Substitutions in a minibinder directed at a Comamonas DUF3617 family protein

The target was a DUF3617 family protein from Comamonas: MERQMKTGIRPAPAILVYLSVLSCVSPAKAQSENPFIGKWTATWENKDGRSLQANVVITEAGGTWQTLAQRKLDPCVGKEAQLEIKSVSPKEMRFTARHSEALMGCKDTNIKMQMQPDGTVTGSRGQDEMRFTKN

The starting design was a minibinder of 79 residues: GVEEIFEEFLEYIKREAGPETAMRIRNILPELIVELAKRDPEEVLEEFDDIFYDEGISRRRRRRLRRRVRRFVEALLAA

Co-folded model of the target and the binder:
């Protein structure tokens, strides 16, 4: 009698299902849509008050950053760089523009985007305060 | 010659601003002489200052660096 409980009833199905479900459920942060996905123009001022712009593309996997200004001696300006997403929340996104991968000698930059209560998107890169306008 | 002027300048930048900044400056050198022939030297000095600013160098240190860049540019123009 009895010991047949040995096979199908108790252990394997429930345990396997339980373990599979637990293993498949990662922290849910990845479930949230990224509200910053899209194409943006970043605008800021240089140390002399002159307006500068960048084309920014944000996708689920990353995107690109390209500062507009082709007549600079510095070839780090104007090259398109891949961006690496560091964190995303409903009101804030942090990413790195990988300029060093676009050209050796160029410096990677860390960017914060923040959605303001009035719906505008602002941000920063080091000391530079920026505004992001969706295209 | 021009090569010695470049090397002495890059060594100064590496010492005063670090190897990463020196590498970024090295990227400029291939076109620099041609650009100096076309542009106001003061505009060129300002572009060096923009790089130092982007690299996070303080205003005080940028003033010292700017003096050295001016000497470098003057040496290139005299060569």
């Amino acid at each position: 009698m009895e010991r047949q409980m040995k096979t199908g009833i108790r252990p394997a199905p429930a345990i396997l299902v339980y373990l599979s479900v637990l293993s498949c459920v990662s922290p849910a942060k990845a479930q949230s849509e990224n509200p910053f996905i899209g194409k943006w123009t970043a605008t800021w001022e240089n140390k002399d008050g002159r307006s500068l712009q960048a084309n920014v593309v944000i996708t689920e996997a990353g995107g690109t950053w390209q500062t507009l200004a082709q007549r600079k001696l510095d070839p780090c300006v104007g090259k398109e760089a891949q961006l690496e997403i560091k964190s995303v929340s409903p009101k804030e996104m942090r990413f790195t523009a990988r300029h060093s991968e676009a050209l050796m000698g160029c410096k990677d930059t860390n960017i914060k985007m923040q959605m303001q209560p009035d719906g505008t998107v602002t941000g920063s890169r080091g000391q530079d305060e920026m505004r992001f306008t969706k295209n | 010659g021009v090569e010695e002027i470049f090397e002495e300048f890059l060594e100064y930048i590496k010492r005063e601003a670090g190897p990463e900044t020196a590498m970024r400056i090295r990227n400029i050198l291939p076109e620099l002489i041609v650009e100096l022939a076309k542009r106001d030297p003061e505009e060129v000095l300002e572009e060096f200052d923009d790089i130092f600013y982007d690299e996070g160098i303080s205003r005080r240190r940028r003033r010292r660096l700017r003096r050295r860049v001016r000497r470098f540019v003057e040496a290139l123009l005299a060569a």

The site lay mostly in target loops. One, from R71 to V77, placed hydrophobic L73 and P75 among the charges of R71, K72 and D74. Target K47 and D48, and the stretch from L103 to K107, offered further surface. In the starting design, the binder's second helix reached target D74 to C76 and L103 to G105, its third and fourth helices enclosed target L73, and acidic residues on the fourth paired with target K47 and K72.

All structures and binding effects described here were predicted computationally, not observed in experiments. Each mutant was made from, and compared with, the best design so far, termed the reference. Residues belong to the binder unless assigned to the target.

1. R24H/V44E lowered predicted affinity sharply. In the reference, R24 on helix 2 formed a salt bridge with target D74 and lay against target C76, while V44 on helix 4 touched target L73. The mutant could not be placed reliably. Either a lost ion pair or a new charge beside the leucine may have been responsible.

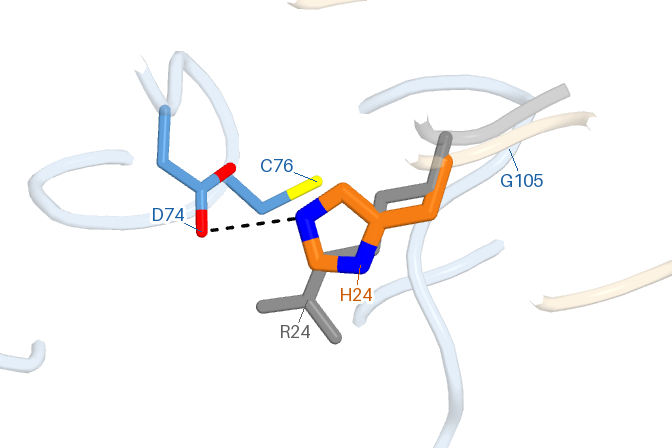
R24H near target D74, C76 and G105, with the old side chain gray, the new one orange and target residues blue. Each close-up shows one of several predicted models, with close polar atoms joined by dashes; the text goes by what most predictions agree on, which may be fewer bonds.

2. E46V/E47D underperformed in silico. On helix 4, V46 gave up a salt bridge to target K47 and only grazed target R50. D47 kept the hydrogen bond to the backbone of target L73 and paired with target K72. Neither this pairing nor new contacts with target P75 and K107 appeared to compensate.

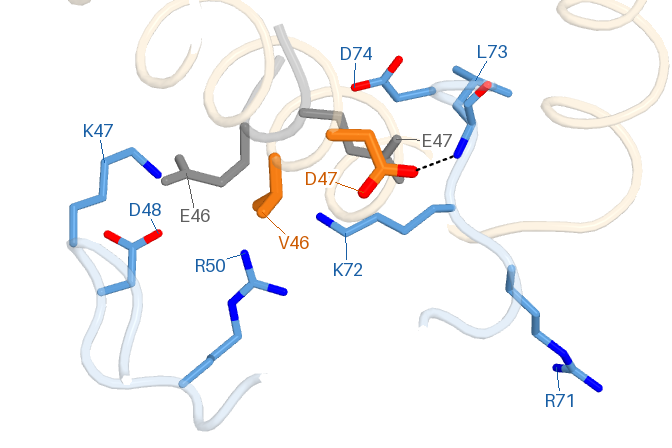
E46V/E47D beside target K47, D48, R50, K72 and L73.

3. With E47A/Y53K, predicted affinity fell steeply. Alanine removed most of a side chain that had rested on target K72 and L73, and lysine put a positive charge where Y53, also on helix 4, had met target K47. No dependable binding mode emerged, so lost packing and repulsion remained possible explanations only.

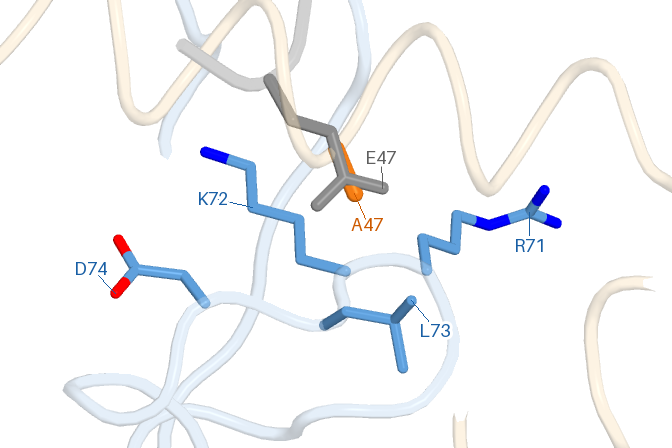
E47A with target R71, K72, L73 and D74.

4. Predicted affinity was also far lower for E47D/Y53N. The acid beside target K72 and L73 was shortened, the aromatic ring against target K47 was removed, and the binder's placement became uncertain. The cost of each substitution could not be separated.

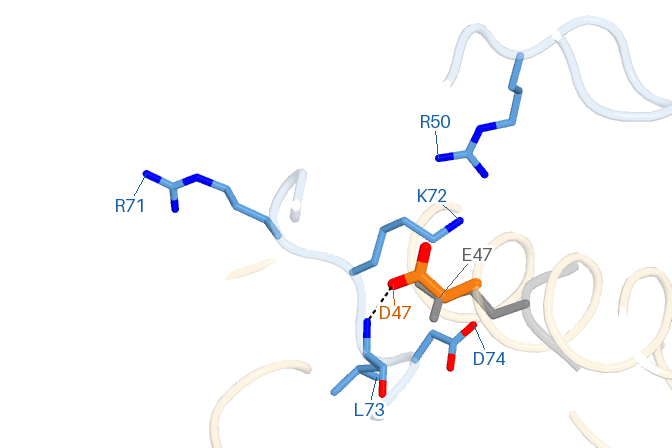
E47D with target R50 and R71 to D74.

5. D54L/R62P caused a large decrease in predicted affinity. D54 on helix 4 and R62 on helix 5 had merely brushed target K107 and K47, respectively, so their contacts did not explain the lack of a credible complex. Proline may have disrupted helix 5.

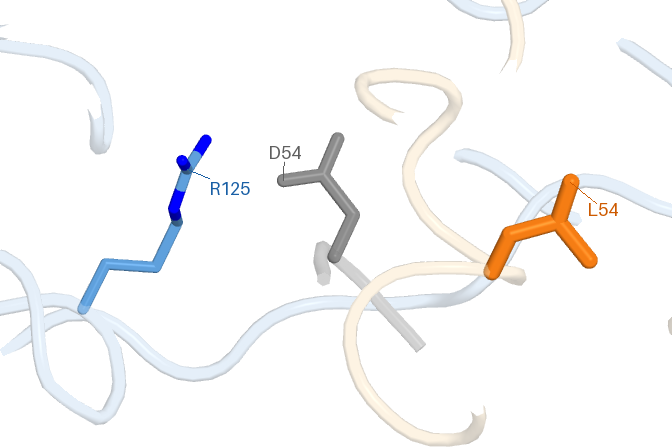
D54L near target R125, with the mutant laid onto the reference pose.

6. R24S/D49E underperformed by a wide margin in silico. S24 touched target G105 instead of target D74 and C76. On helix 4, E49 kept its charge but lost the salt bridge to target K47. The binder shifted, and E46 also parted from that lysine, suggesting that these ion pairs had helped to orient it.

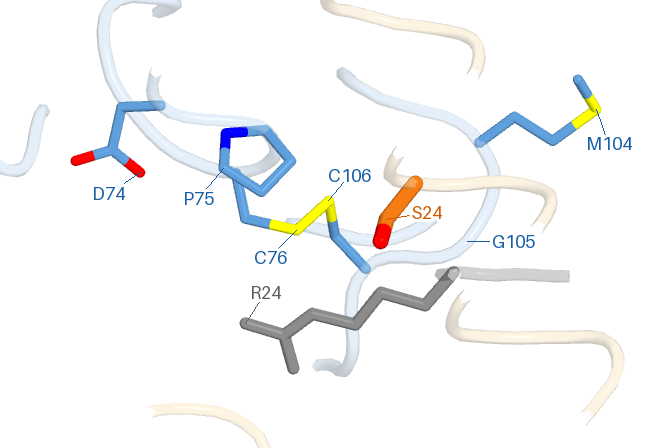
R24S among target D74 to C76 and M104 to C106.

7. For E47V/D50R, predicted affinity decreased greatly. Valine could not supply a side-chain hydrogen bond to the backbone of target L73, and arginine reversed a helix 4 charge that had paired with target K47 and K72. Repulsion was plausible, although no reliable complex was available to show it.

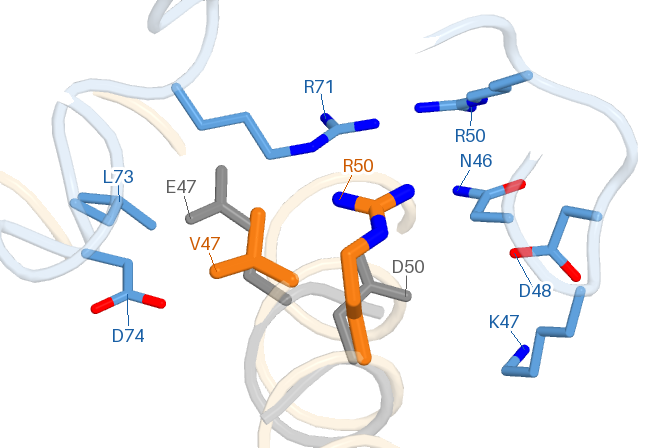
E47V/D50R near target K47, D48, R50, R71 and L73.

8. I28M increased predicted affinity. From the loop between helices 2 and 3, methionine contacted target L73 as isoleucine had, while D54 gained a salt bridge to target R125. The flexible, unbranched side chain may have fitted the leucine more easily. This mutant became the reference.

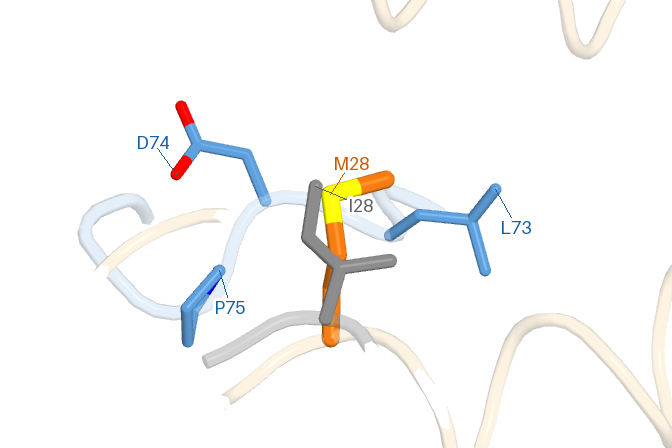
I28M beside target L73, D74 and P75.

9. R24K/D50L gave much lower predicted affinity than the new reference. Lysine preserved the charge that had faced target D74, but lacked arginine's reach and guanidinium group. Leucine removed an acid then bridging target K47, R50 and K72. The mutant found no well-defined position, and either change could have accounted for this.

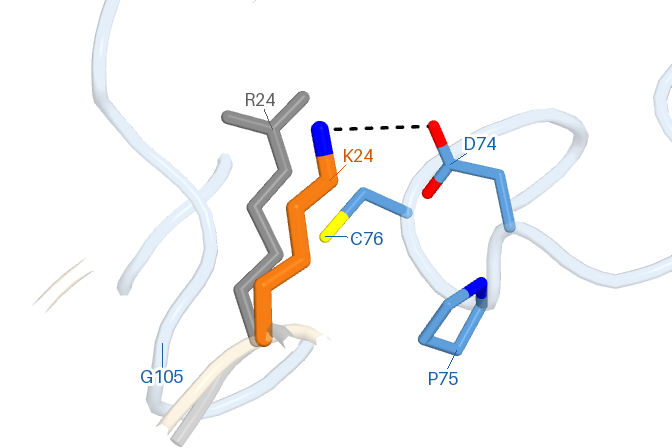
R24K with target D74, P75, C76 and G105.

10. With R24N alone, predicted affinity fell sharply. A hydrogen bond replaced the salt bridge to target D74, the contact with target C76 disappeared, and N27 no longer rested on target P75. A short, neutral donor thus seemed a poor substitute for arginine's length and charge.

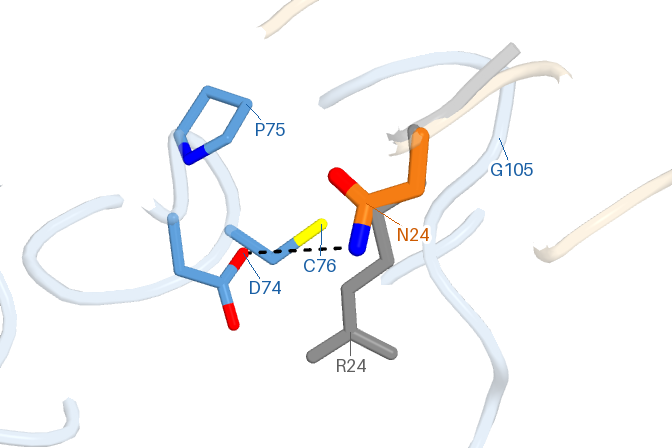
R24N near target D74, P75, C76 and G105.

11. Predicted affinity rose with E20Q/R61T. On helix 2, E20 had scarcely reached target G105, whereas Q20 hydrogen-bonded to its backbone and lay against target K107. Position 61 made no lasting contact before or after. Elsewhere, I33 met target L73 and the D54 bridge to target R125 was lost. The amide, a donor unlike the carboxylate, offered the likelier explanation, but was not tested alone. Both substitutions joined I28M in the reference.

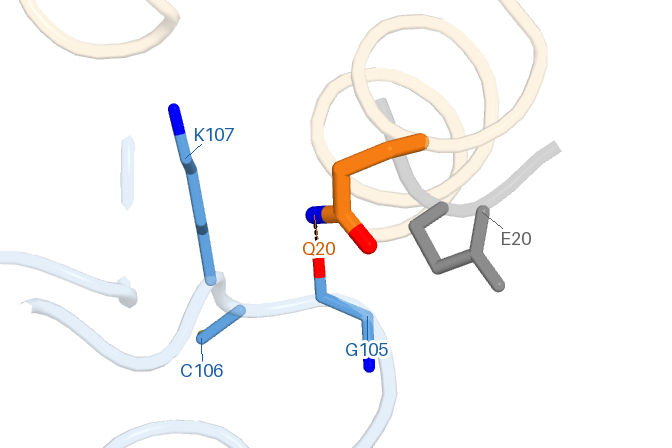
E20Q beside target G105, C106 and K107.

12. R24Q/D50Q greatly underperformed this reference in silico. Q24 hydrogen-bonded to target D74 and Q50 still touched target K47, but both salt bridges were gone, as was the contact with target C76. Reaching the same charged partners with neutral groups was apparently insufficient.

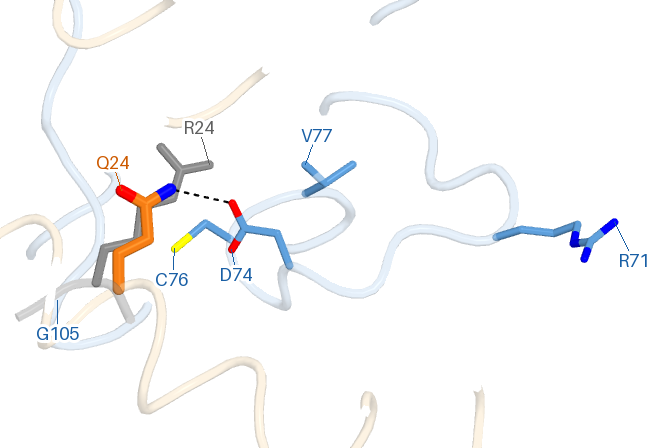
R24Q with target R71, D74, C76, V77 and G105.

13. I51L lowered predicted affinity. Both isomers lay against target D74 from helix 4. Nearby, I33 and L36 lost contacts with target L73 and K72, respectively, while E35, R39 and D50 gained others on that loop. The altered branching may have changed how the helices sat.

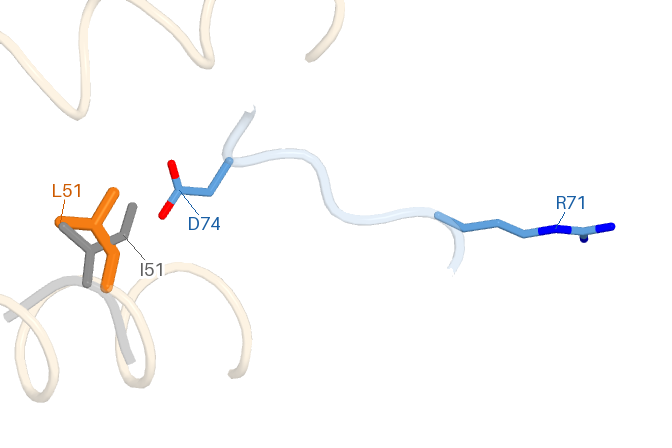
I51L beside target R71 and D74.

14. E47D on its own produced a large fall in predicted affinity. E47 had lain along target R71 to L73, hydrogen-bonding to the backbone of both K72 and L73. D47 kept only the latter bond and lost target R71, though it gained a salt bridge to target K72. Reach therefore seemed to matter more than an added ion pair.

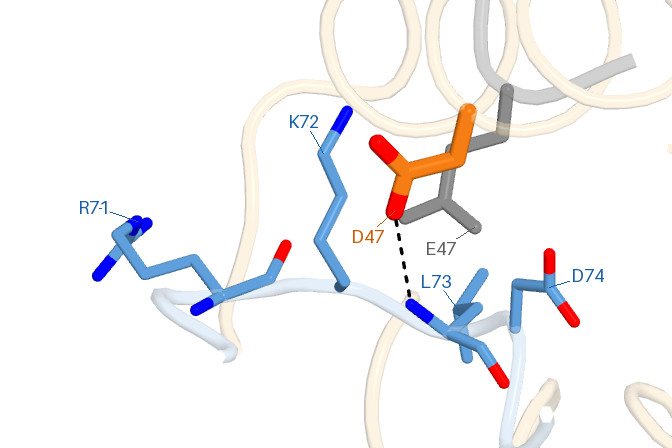
E47D alongside target R71, K72, L73 and D74.

15. R24L/E43I left predicted affinity far lower. L24 nestled against target P75 and C76 but could not pair with target D74. On helix 4, E43 had formed a salt bridge with target K72, whereas I43 found no consistent partner. The added nonpolar contact apparently did not offset these losses.

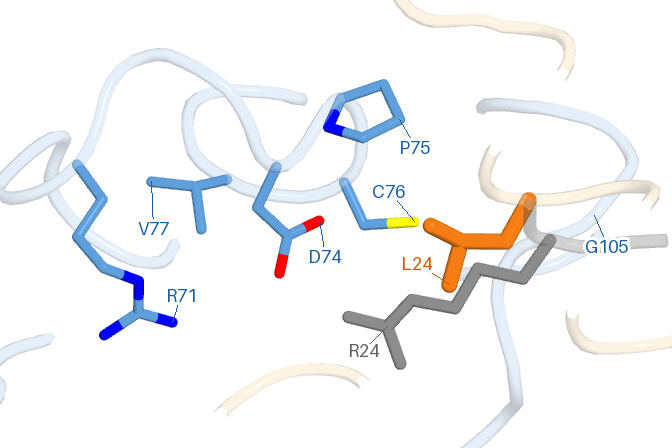
R24L near target R71, D74, P75 and C76.

16. R24S/Y53Q decreased predicted affinity severely. It removed both the arginine paired with target D74 and a tyrosine that now touched target K47 and Q127 and hydrogen-bonded to target D128. The modelled complex was too uncertain for new contacts to be assigned.

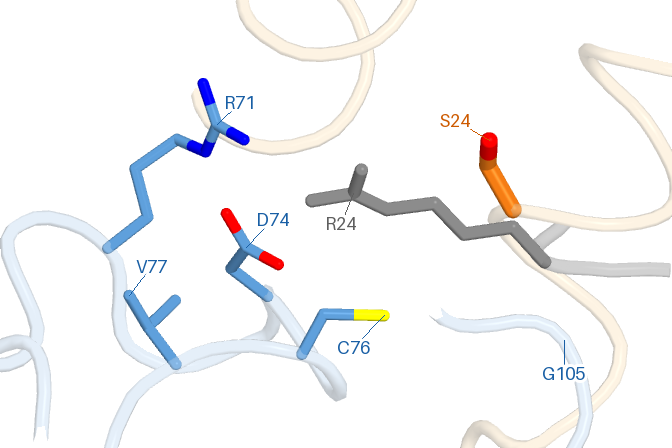
R24S with target R71, D74, C76, V77 and G105.

The best design carried E20Q/I28M/R61T, and had a confidently modelled interface and far higher predicted affinity than the start: GVEEIFEEFLEYIKREAGPQTAMRIRNMLPELIVELAKRDPEEVLEEFDDIFYDEGISRRTRRRLRRRVRRFVEALLAA

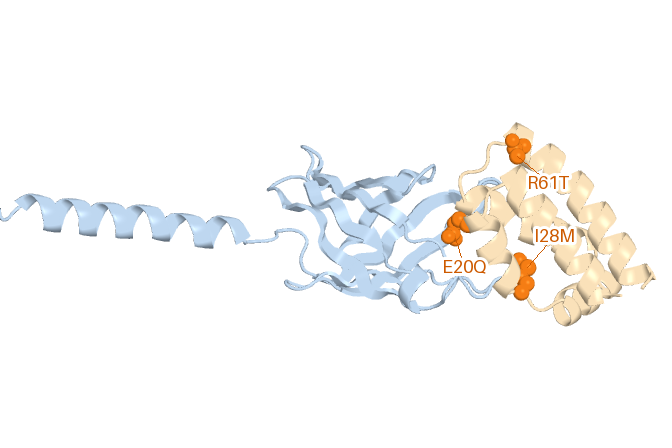
The final complex, with the target pale blue, the binder pale orange and side chains differing from the start as orange spheres.

Overall, the predictions favored a binder that surrounded target L73 with nonpolar side chains (M28, I33, L36 and V44) and held the adjoining loop with long charged ones: R24 for target D74 and C76, and E47 for the backbone of target K72 and L73. Isoleucine was preferred to leucine at 51. Less directly, paired substitutions supported acids at 43, 46, 49 and 50 facing target K72 and K47, tyrosine at 53, and glutamine at 20, which together with N27 bonded to the target backbone at G105 and M104. The predictions most clearly disfavored replacing R24 or shortening E47, even when some contact survived. Mutants that removed the lysine-facing acids, placed a charge at 44 or put proline in helix 5 also fared poorly, though each carried a second substitution.